The target is small ribosomal subunit protein bS20 from Acidiphilium cryptum.

Target sequence: MANIASAQKRIRQTLVRTARNKARRSRVHSFIRKVEEAIATGNHIEARTAFIAAQPELQRAVTKGVLKANTASRKLSRLSARVKALSASA

Starting nanobody, numbered sequentially along the chain: QVQLQESGGGLVQPGGSLRLSCAASGSLARIGILGWYRQPPGKQREWVATIINNGNTFYADSVKGRFAISRDNAKNTVYLQMNDLKPEDTAVYYCNALWGRGSSWGQGTQVTVSS

A model of the two together, with the target as the first chain:
Amino acid sequence: MANIASAQKRIRQTLVRTARNKARRSRVHSFIRKVEEAIATGNHIEARTAFIAAQPELQRAVTKGVLKANTASRKLSRLSARVKALSASA
Amino acid sequence: QVQLQESGGGLVQPGGSLRLSCAASGSLARIGILGWYRQPPGKQREWVATIINNGNTFYADSVKGRFAISRDNAKNTVYLQMNDLKPEDTAVYYCNALWGRGSSWGQGTQVTVSS
């Protein structure tokens, strides 16, 4: 009886942690997707605004352990280059 | 594991300038994302500026054109040059380094902009 109750508590706690990590990953990916969508519209100001909003979200995701720093750095570098290209094409 | 310590804060009049420094106890050369954040009185910590390993810099709209982030890997130091300071810039300023799946924060340095 005690072993079953302890196992059920551990399972419940694992489900909560898994849901939080999925939500954190989904949140940062949503901000990245907004940058990509803004780039696709060709609007440099909109793309830059979305890119700036993504900065603290990428920092939070790395701090919370759901994204590696090198992955975040690569995404920032690639997105920045695409955003800058919009200003050059204008 | 990198430990960070900020310096260069102080009291300055509106329109003035300060240069914040962030000394790292380890090598910055392999850290891909370095940044500055600030916590105004009674408010949550907010993002100010970021520099990534390719040298690209990014700024919050409230500081764009007035602040400049830079890094000197040989000195293991990150800088924030703050120009045209305003009372709204009053805050404790923190530097931040991201590596692996974690981060390091400094202890903070107080910047007060008051007439």
């Amino acid at each position: 009886m005690a072993n079953i109750a302890s196992a059920q508590k551990r399972i419940r706690q694992t489900l909560v942690r898994t849901a939080r990590n999925k939500a954190r990953r989904s949140r940062v990916h949503s901000f990245i997707r907004k940058v990509e969508e803004a780039i696709a519209t060709g609007n440099h100001i909109e793309a830059r605004t979305a890119f700036i909003a993504a900065q603290p979200e990428l920092q939070r995701a790395v701090t919370k352990g759901v994204l590696k720093a090198n992955t975040a750095s690569r995404k920032l570098s690639r997105l920045s280059a695409r955003v800058k290209a919009l200003s050059a094409s204008a | 594991q990198v430990q960070l310590q900020e310096s260069g804060g102080g009291l300055v009049q509106p329109g003035g300038s300060l240069r914040l420094s962030c000394a790292a106890s380890g090598s910055l050369a392999r850290i891909g994302i370095l940044g500055w954040y600030r916590q105004p009185p009674g408010k949550q910590r907010e993002w100010v500026a970021t520099i990534i390993n390719n040298g690209n810099t990014f700024y919050a709209d409230s500081v764009k054109g007035r602040f400049a982030i830079s890094r000197d890997n040989a000195k293991n130091t990150v800088y924030l040059q703050m120009n045209d300071l305003k009372p709204e810039d009053t805050a404790v300023y923190y530097c931040n380094a991201l590596w692996g799946r974690g981060s390091s924060w400094g202890q903070g340095t107080q910047v007060t902009v008051s007439s």

The structures and binding effects we discuss may be plausible, but all are computed and none is measured.

## Mutant 1: I33L and F58L

We begin with two leucine replacements. In the nanobody, I33 of CDR1 rests against the target's A72 and S73, and F58 of CDR2 lies across its F51, Q55 and S80.

The mutant ranks worse, so the starting sequence remains our working design. No reliable pose emerges. Since leucine is also hydrophobic, shape may matter at one or both sites.

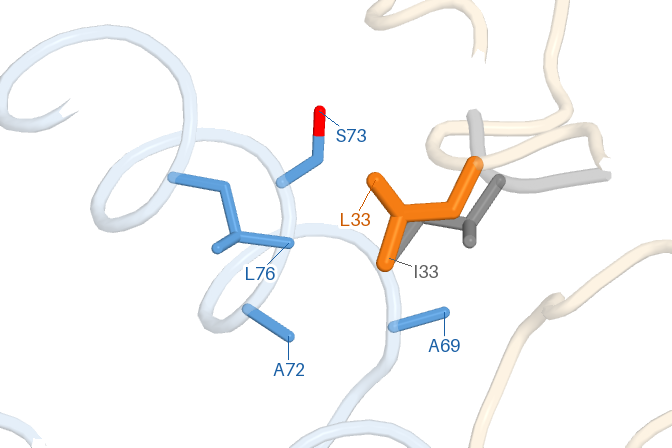
I33L beside target A69, A72, S73 and L76, with the old side chain gray, the new one orange and target residues blue. Here and below, any dashes link polar atoms that lie close in one sampled model; the text counts only contacts that most of the models share.

## Mutant 2: G100L and G102A

Now two CDR3 glycines acquire side chains. G100 forms a hydrogen bond, backbone to backbone, with target A69, while G102 only grazes target V62 and T63.

This pair is predicted to be strongly deleterious, and the nanobody cannot be placed with confidence. The loop may need glycine's small size or backbone freedom to approach the target.

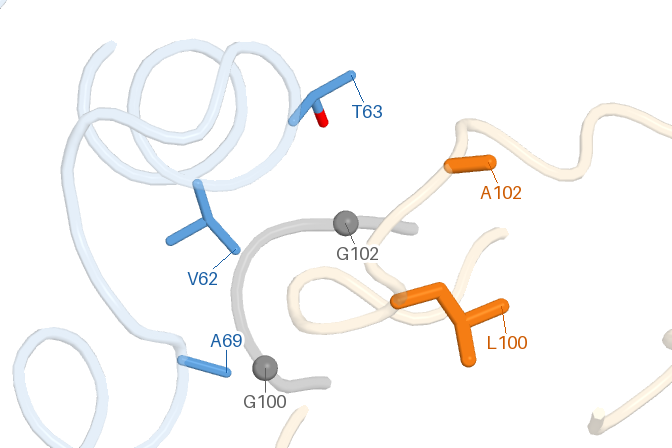
G100L and G102A, laid onto the earlier design's pose, with target V62, T63 and A69.

## Mutant 3: L98V and R101S

Here two CDR3 side chains shrink. L98 sits against target Q59 and V62. R101 lies along target G65 and K68 and hydrogen bonds to the G65 backbone, although its positive charge is close to the lysine's.

The result scores far below the working design, with no dependable pose. Any relief from charge repulsion seems outweighed by the cost of shortening one or both side chains.

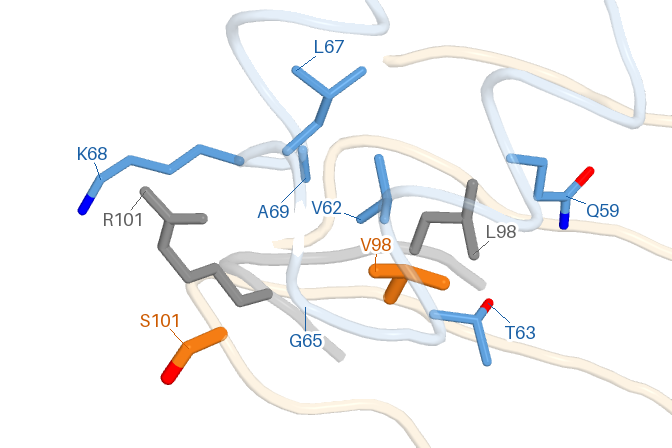
L98V and R101S near target Q59, V62, G65 and K68.

## Mutant 4: G32P and N54S

G32, in CDR1, hardly reaches target S73. N54, in CDR2, hydrogen bonds to target S77.

Together these replacements are predicted to strengthen binding, and both enter the working design. P32 settles against target A69 and N70, while S54 merely brushes S77 and the nanobody's W105 leaves target Q59. Proline is the likelier contributor, since it adds contact and could stiffen the loop, but the effects are not separated.

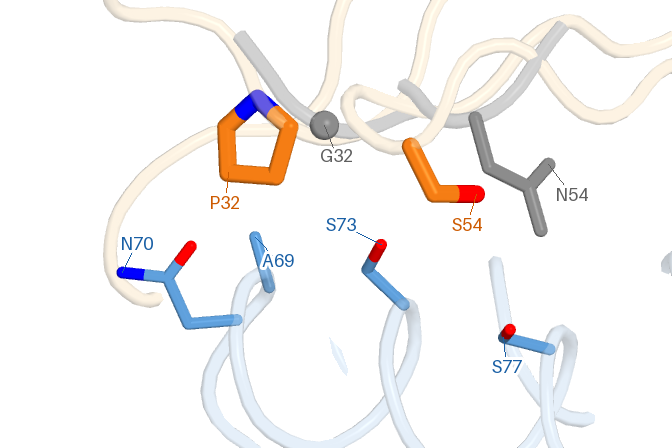
G32P and N54S with target A69, N70, S73 and S77.

## Mutant 5: Y59G and S103D

The nanobody's Y59, in CDR2, has only a glancing contact with the target's I52. S103, in CDR3, touches target T63 and hydrogen bonds to it.

The pair is predicted to be neutral and is not kept. D103 preserves both interactions with T63, and G59 skims target R48. Apparently the tyrosine ring contributes little here.

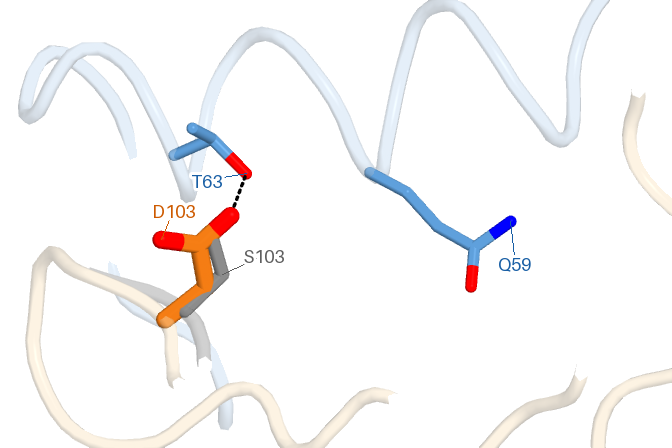
S103D beside target Q59 and T63.

## Mutant 6: N53R and N56D

Two CDR2 asparagines become charged. N53 hydrogen bonds to target S73, and N56 just reaches target S77.

This mutant ranks about level with the working design, which stays as it is. R53 bonds to target N70 instead, and D56 remains marginal. Elsewhere in the nanobody, the P32 backbone bonds to target S73 and K64 meets target R48, but W47 leaves target I52 and S103 loses its bond to target T63. Gains and losses may cancel.

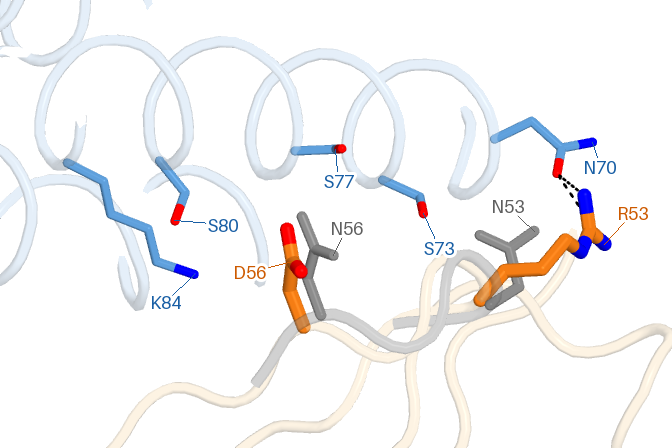
N53R and N56D near target N70, S73, S77 and S80.

## Mutant 7: I33Y and T50I

What happens with more bulk? The nanobody's I33 lies against target A72 and S73, and its T50, in CDR2, lightly touches target Q55.

We get a much poorer predicted binder, without a trustworthy pose. Tyrosine may not fit against the target helix, or position 50 may need to stay small and polar.

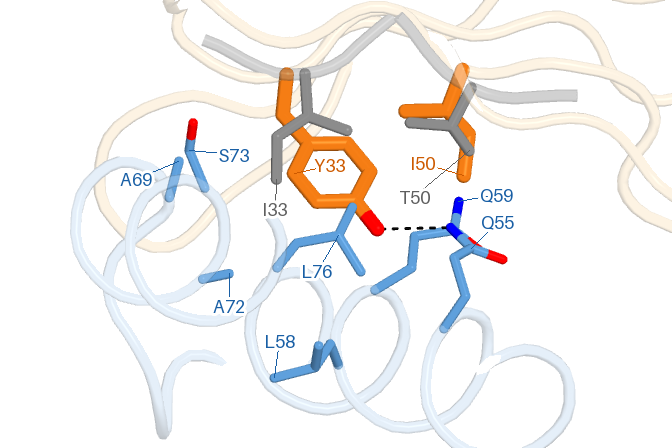
I33Y and T50I among target Q55, Q59, A72, S73 and L76.

## Mutant 8: N53Q and G100L

One replacement lengthens the CDR2 amide that bonds to target S73. The other puts leucine on the CDR3 glycine whose backbone bonds to target A69.

The mutant ranks far worse, and its pose is uncertain. G100L also appears in mutant 2, making it the natural suspect, though N53Q may share responsibility.

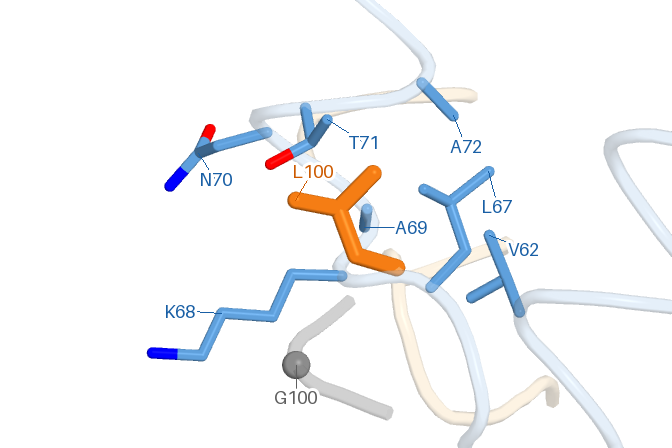
G100L, laid onto the earlier design's pose, near target V62, K68, A69 and N70.

## Mutant 9: I52T and W99V

The nanobody's own I52, in CDR2, leans on target S77. W99, in CDR3, scarcely meets target A69.

These replacements are predicted to weaken binding. T52 contacts target L76, and the nanobody's S54 gains a hydrogen bond to S77. However, its D61 loses a salt bridge to target R48, W47 leaves target I52, and S103 loses its bond to target T63. Smaller side chains may change how the nanobody sits.

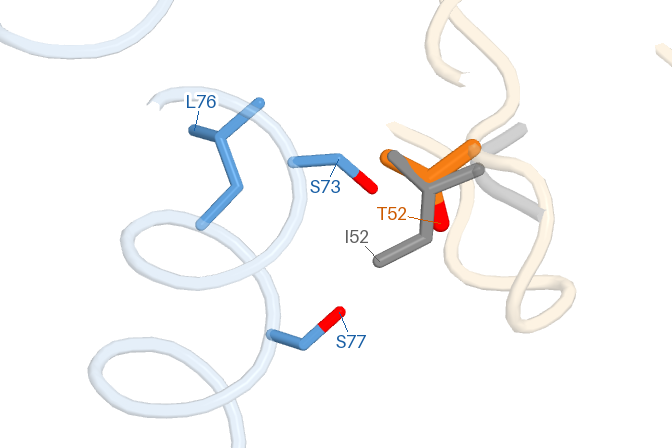
I52T beside target S73, L76 and S77.

## Mutant 10: L28I and N56D

L28, in CDR1, has no lasting contact with the target. N56, in CDR2, sits at the fringe of target S77.

This mutant scores above the working design and takes its place. I28 likewise makes no steady contact, but D56 hydrogen bonds to S77, and the nanobody's G102 gains a backbone bond with target V62. Its W47 contact with target I52 and its S103 bond to target T63 disappear. Aspartate is a good acceptor for a serine hydroxyl, yet it makes no such bond in mutant 6, so the credit is uncertain.

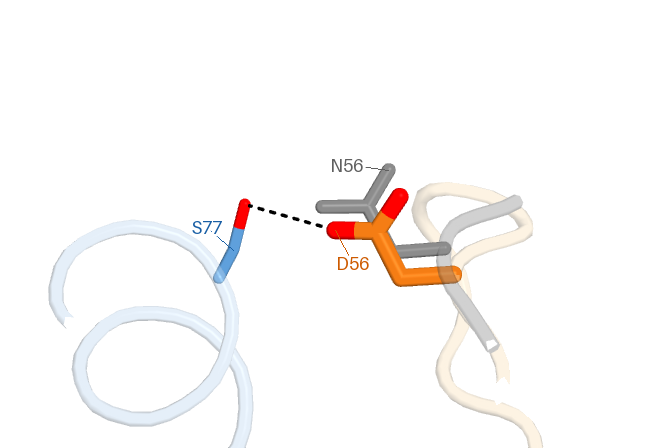
N56D next to target S77.

## Mutant 11: I33Q and T50W

By now the nanobody's I33 contacts target Q59 as well as A72 and S73, and its T50 hydrogen bonds to that same Q59.

The pair is predicted to weaken binding greatly, and no convincing pose results. As in mutant 7, the likely lesson is that one or both sites need a compact side chain.

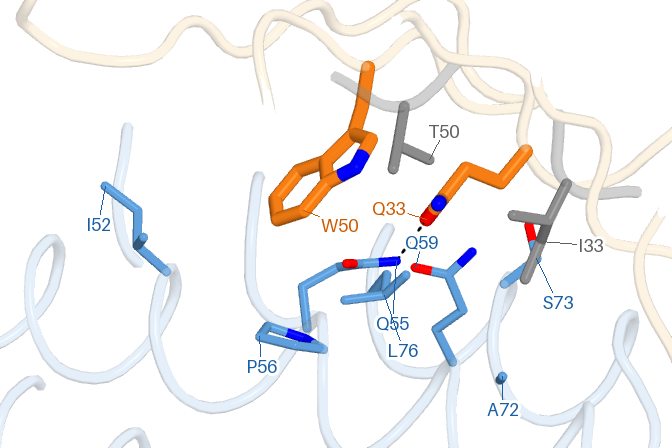
I33Q and T50W among target Q55, Q59, A72, S73 and L76.

## Mutant 12: I52H and G100M

The nanobody's I52 rests on target L76 and S77, while its G100 holds the backbone bond to target A69.

This is a far poorer predicted binder. It is modelled in a different pose, with H52 against target T14 and L15, and M100 touching target R12 and making a backbone hydrogen bond to it. The move suggests that the original site cannot accommodate the pair.

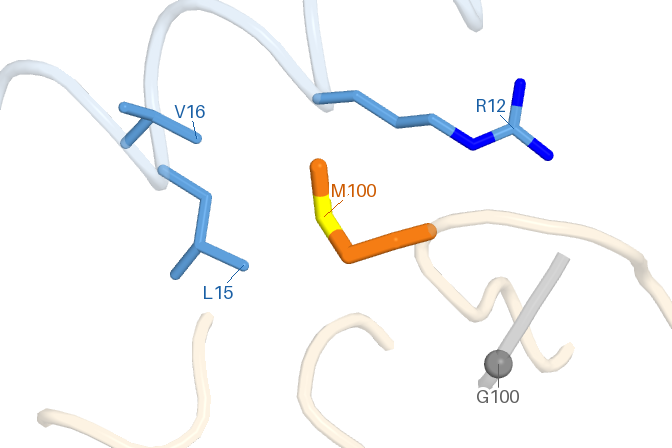
G100M, with the old binder laid onto the new pose, near target R12, L15 and V16.

## Mutant 13: P32V and S103V

Two valines come next. P32, in CDR1, sits against target A69 and N70, and S103, in CDR3, against target T63.

The combination is predicted to be highly deleterious. V32 keeps proline's partners, but V103 hardly reaches T63. The nanobody's I33 comes off target A72 and S73, and its G102 loses the backbone bond to target V62. Perhaps proline helps by holding its neighbor in position.

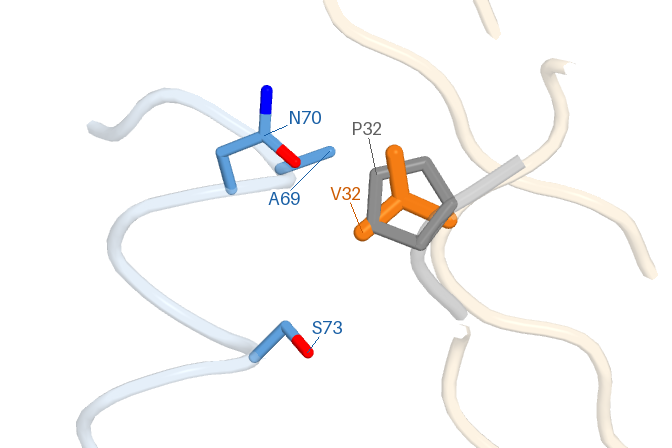
P32V with target A69, N70 and S73.

## Mutant 14: P32H and F58Y

Histidine replaces the nanobody proline that meets target A69 and N70. Meanwhile its F58, which covers target F51, Q55, L76 and S80, gains a hydroxyl.

The mutant scores far below the working design. Both new residues keep the old partners, but the surroundings shift. Target Q59 trades the nanobody's I33 and T50 for new contacts with Y37 and N96. The nanobody's I52 leaves target L76, while its W47 regains target I52. This rearrangement may reflect a poorer fit.

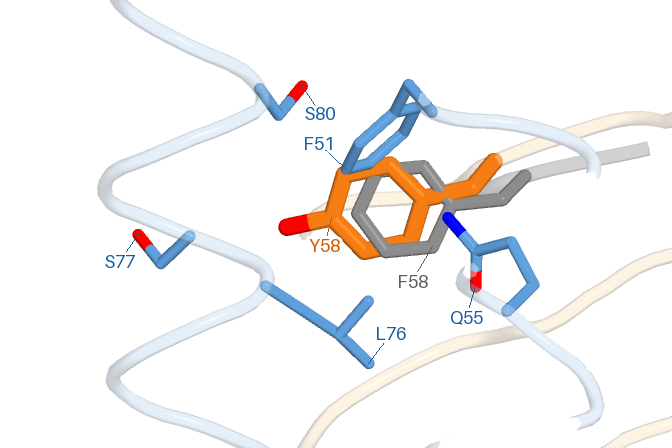
F58Y among target F51, Q55, L76, S77 and S80.

## Mutant 15: D56Y and F58Y

Here CDR2 receives two tyrosines. D56 hydrogen bonds to target S77, and F58 occupies the patch around target F51 and L76.

Binding is predicted to weaken sharply. Y56 lies on target S77 and S80 without the bond, while Y58 adds one to the L76 backbone. The nanobody's S54 bonds to S77 and its T50 leans on target Q59, but its I33 and Y37 lose interactions with Q59, and W47 leaves target Q55. New hydrogen bonds apparently do not repay the disruption.

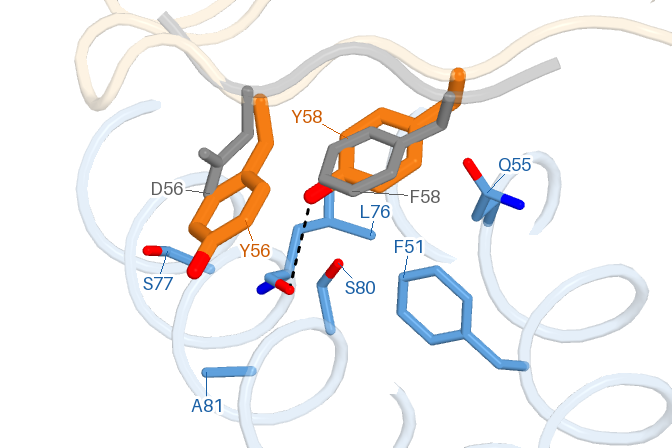
D56Y and F58Y near target F51, Q55, L76, S77 and S80.

## Mutant 16: D56N and F58Y

The nanobody's D56, bonded to target S77, returns to asparagine. Its F58, on the target's F51 and L76 patch, again becomes tyrosine.

The mutant ranks far worse. N56 only grazes S77, Y58 keeps the ring's contacts, and the nanobody's G102 loses its bond to target V62. Every mutant carrying F58Y fares badly, so burying a hydroxyl here may be costly, although that replacement is never tested alone.

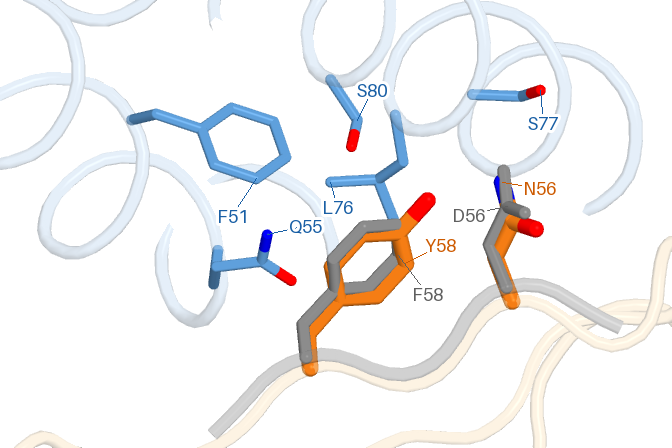
D56N and F58Y with target F51, Q55, L76, S77 and S80.

## Mutant 17: S54N and S103A

S54, in CDR2, only brushes target S77 and now reverts to asparagine. S103, in CDR3, touches target T63 and loses its hydroxyl.

The pair is predicted to be beneficial, and we carry both forward. N54 restores the hydrogen bond to S77, and A103 still contacts T63. Asparagine's reach probably helps, while the hydroxyl at 103, no longer bonded in the working design, seems dispensable.

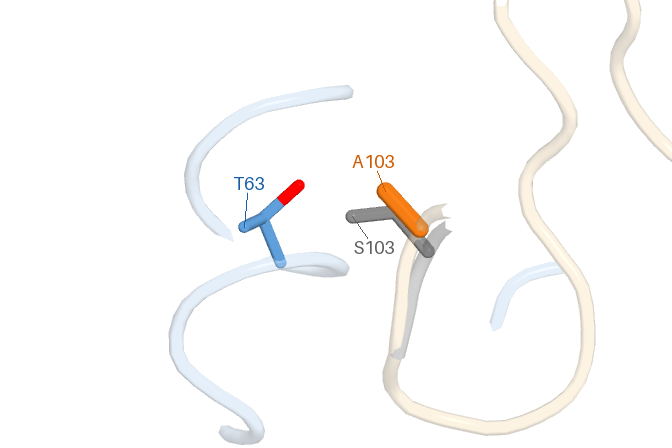
S103A beside target T63.

## Mutant 18: P32H and N96Y

P32, in CDR1, rests on target A69 and N70. N96, in CDR3, makes only faint contact with target Q59.

This mutant is a poorer predicted binder and is set aside. H32 keeps proline's partners, and Y96 both presses on Q59 and hydrogen bonds to it, but the nanobody's I33 loses Q59. Each mutant that replaces P32 costs I33 some contact, consistent with proline shaping the loop.

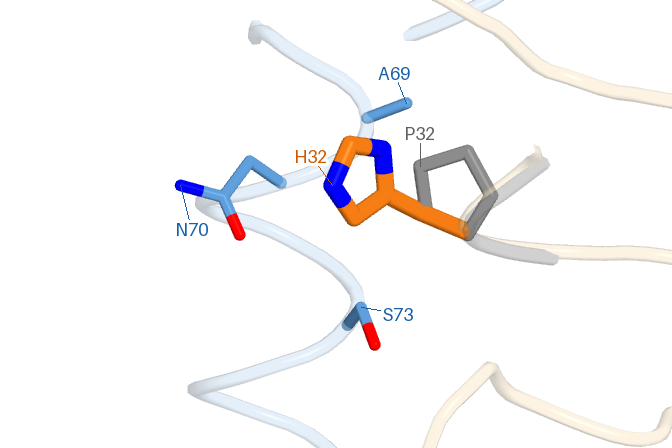
P32H near target A69, N70 and S73.

## What the predictions favor

The best design is mutant 17: QVQLQESGGGLVQPGGSLRLSCAASGSIARIPILGWYRQPPGKQREWVATIINNGDTFYADSVKGRFAISRDNAKNTVYLQMNDLKPEDTAVYYCNALWGRGASWGQGTQVTVSS

It carries L28I, G32P, N56D and S103A and ranks far better than the start, with a moderately confident predicted interface.

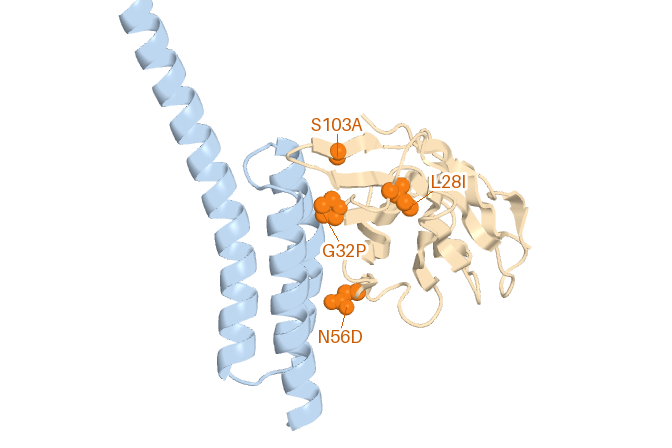
The whole final complex, with the target pale blue, the binder pale orange and side chains that differ from the start as orange spheres.

So what does this target want? Because the replacements come in pairs, preferences at single positions are inferences. In CDR1, the predictions favor proline at 32, against target A69 and N70, and isoleucine at 33, against target Q59, A72 and S73.

In CDR2, they favor isoleucine at 52 and phenylalanine at 58 around target L76, a small polar threonine at 50 for target Q59, and asparagines at 53 and 54 to bond with target S73 and S77. Aspartate at 56 accompanies a gain, though its bond to S77 is not a clear feature of the final model. The framework contributes too, with Y37 bonding to target Q59, W47 lying on target Q55 and P56, and D61 pairing with target R48.

In CDR3, they favor glycine at 100 for the backbone bond to target A69, leucine at 98 against target Q59 and V62, arginine at 101 along target G65 and K68, and a small residue such as alanine at 103, beside target T63.

They argue against added bulk at nanobody positions 33, 50 and 100, tyrosine at 58, giving up proline at 32, and shortening 98 and 101 together.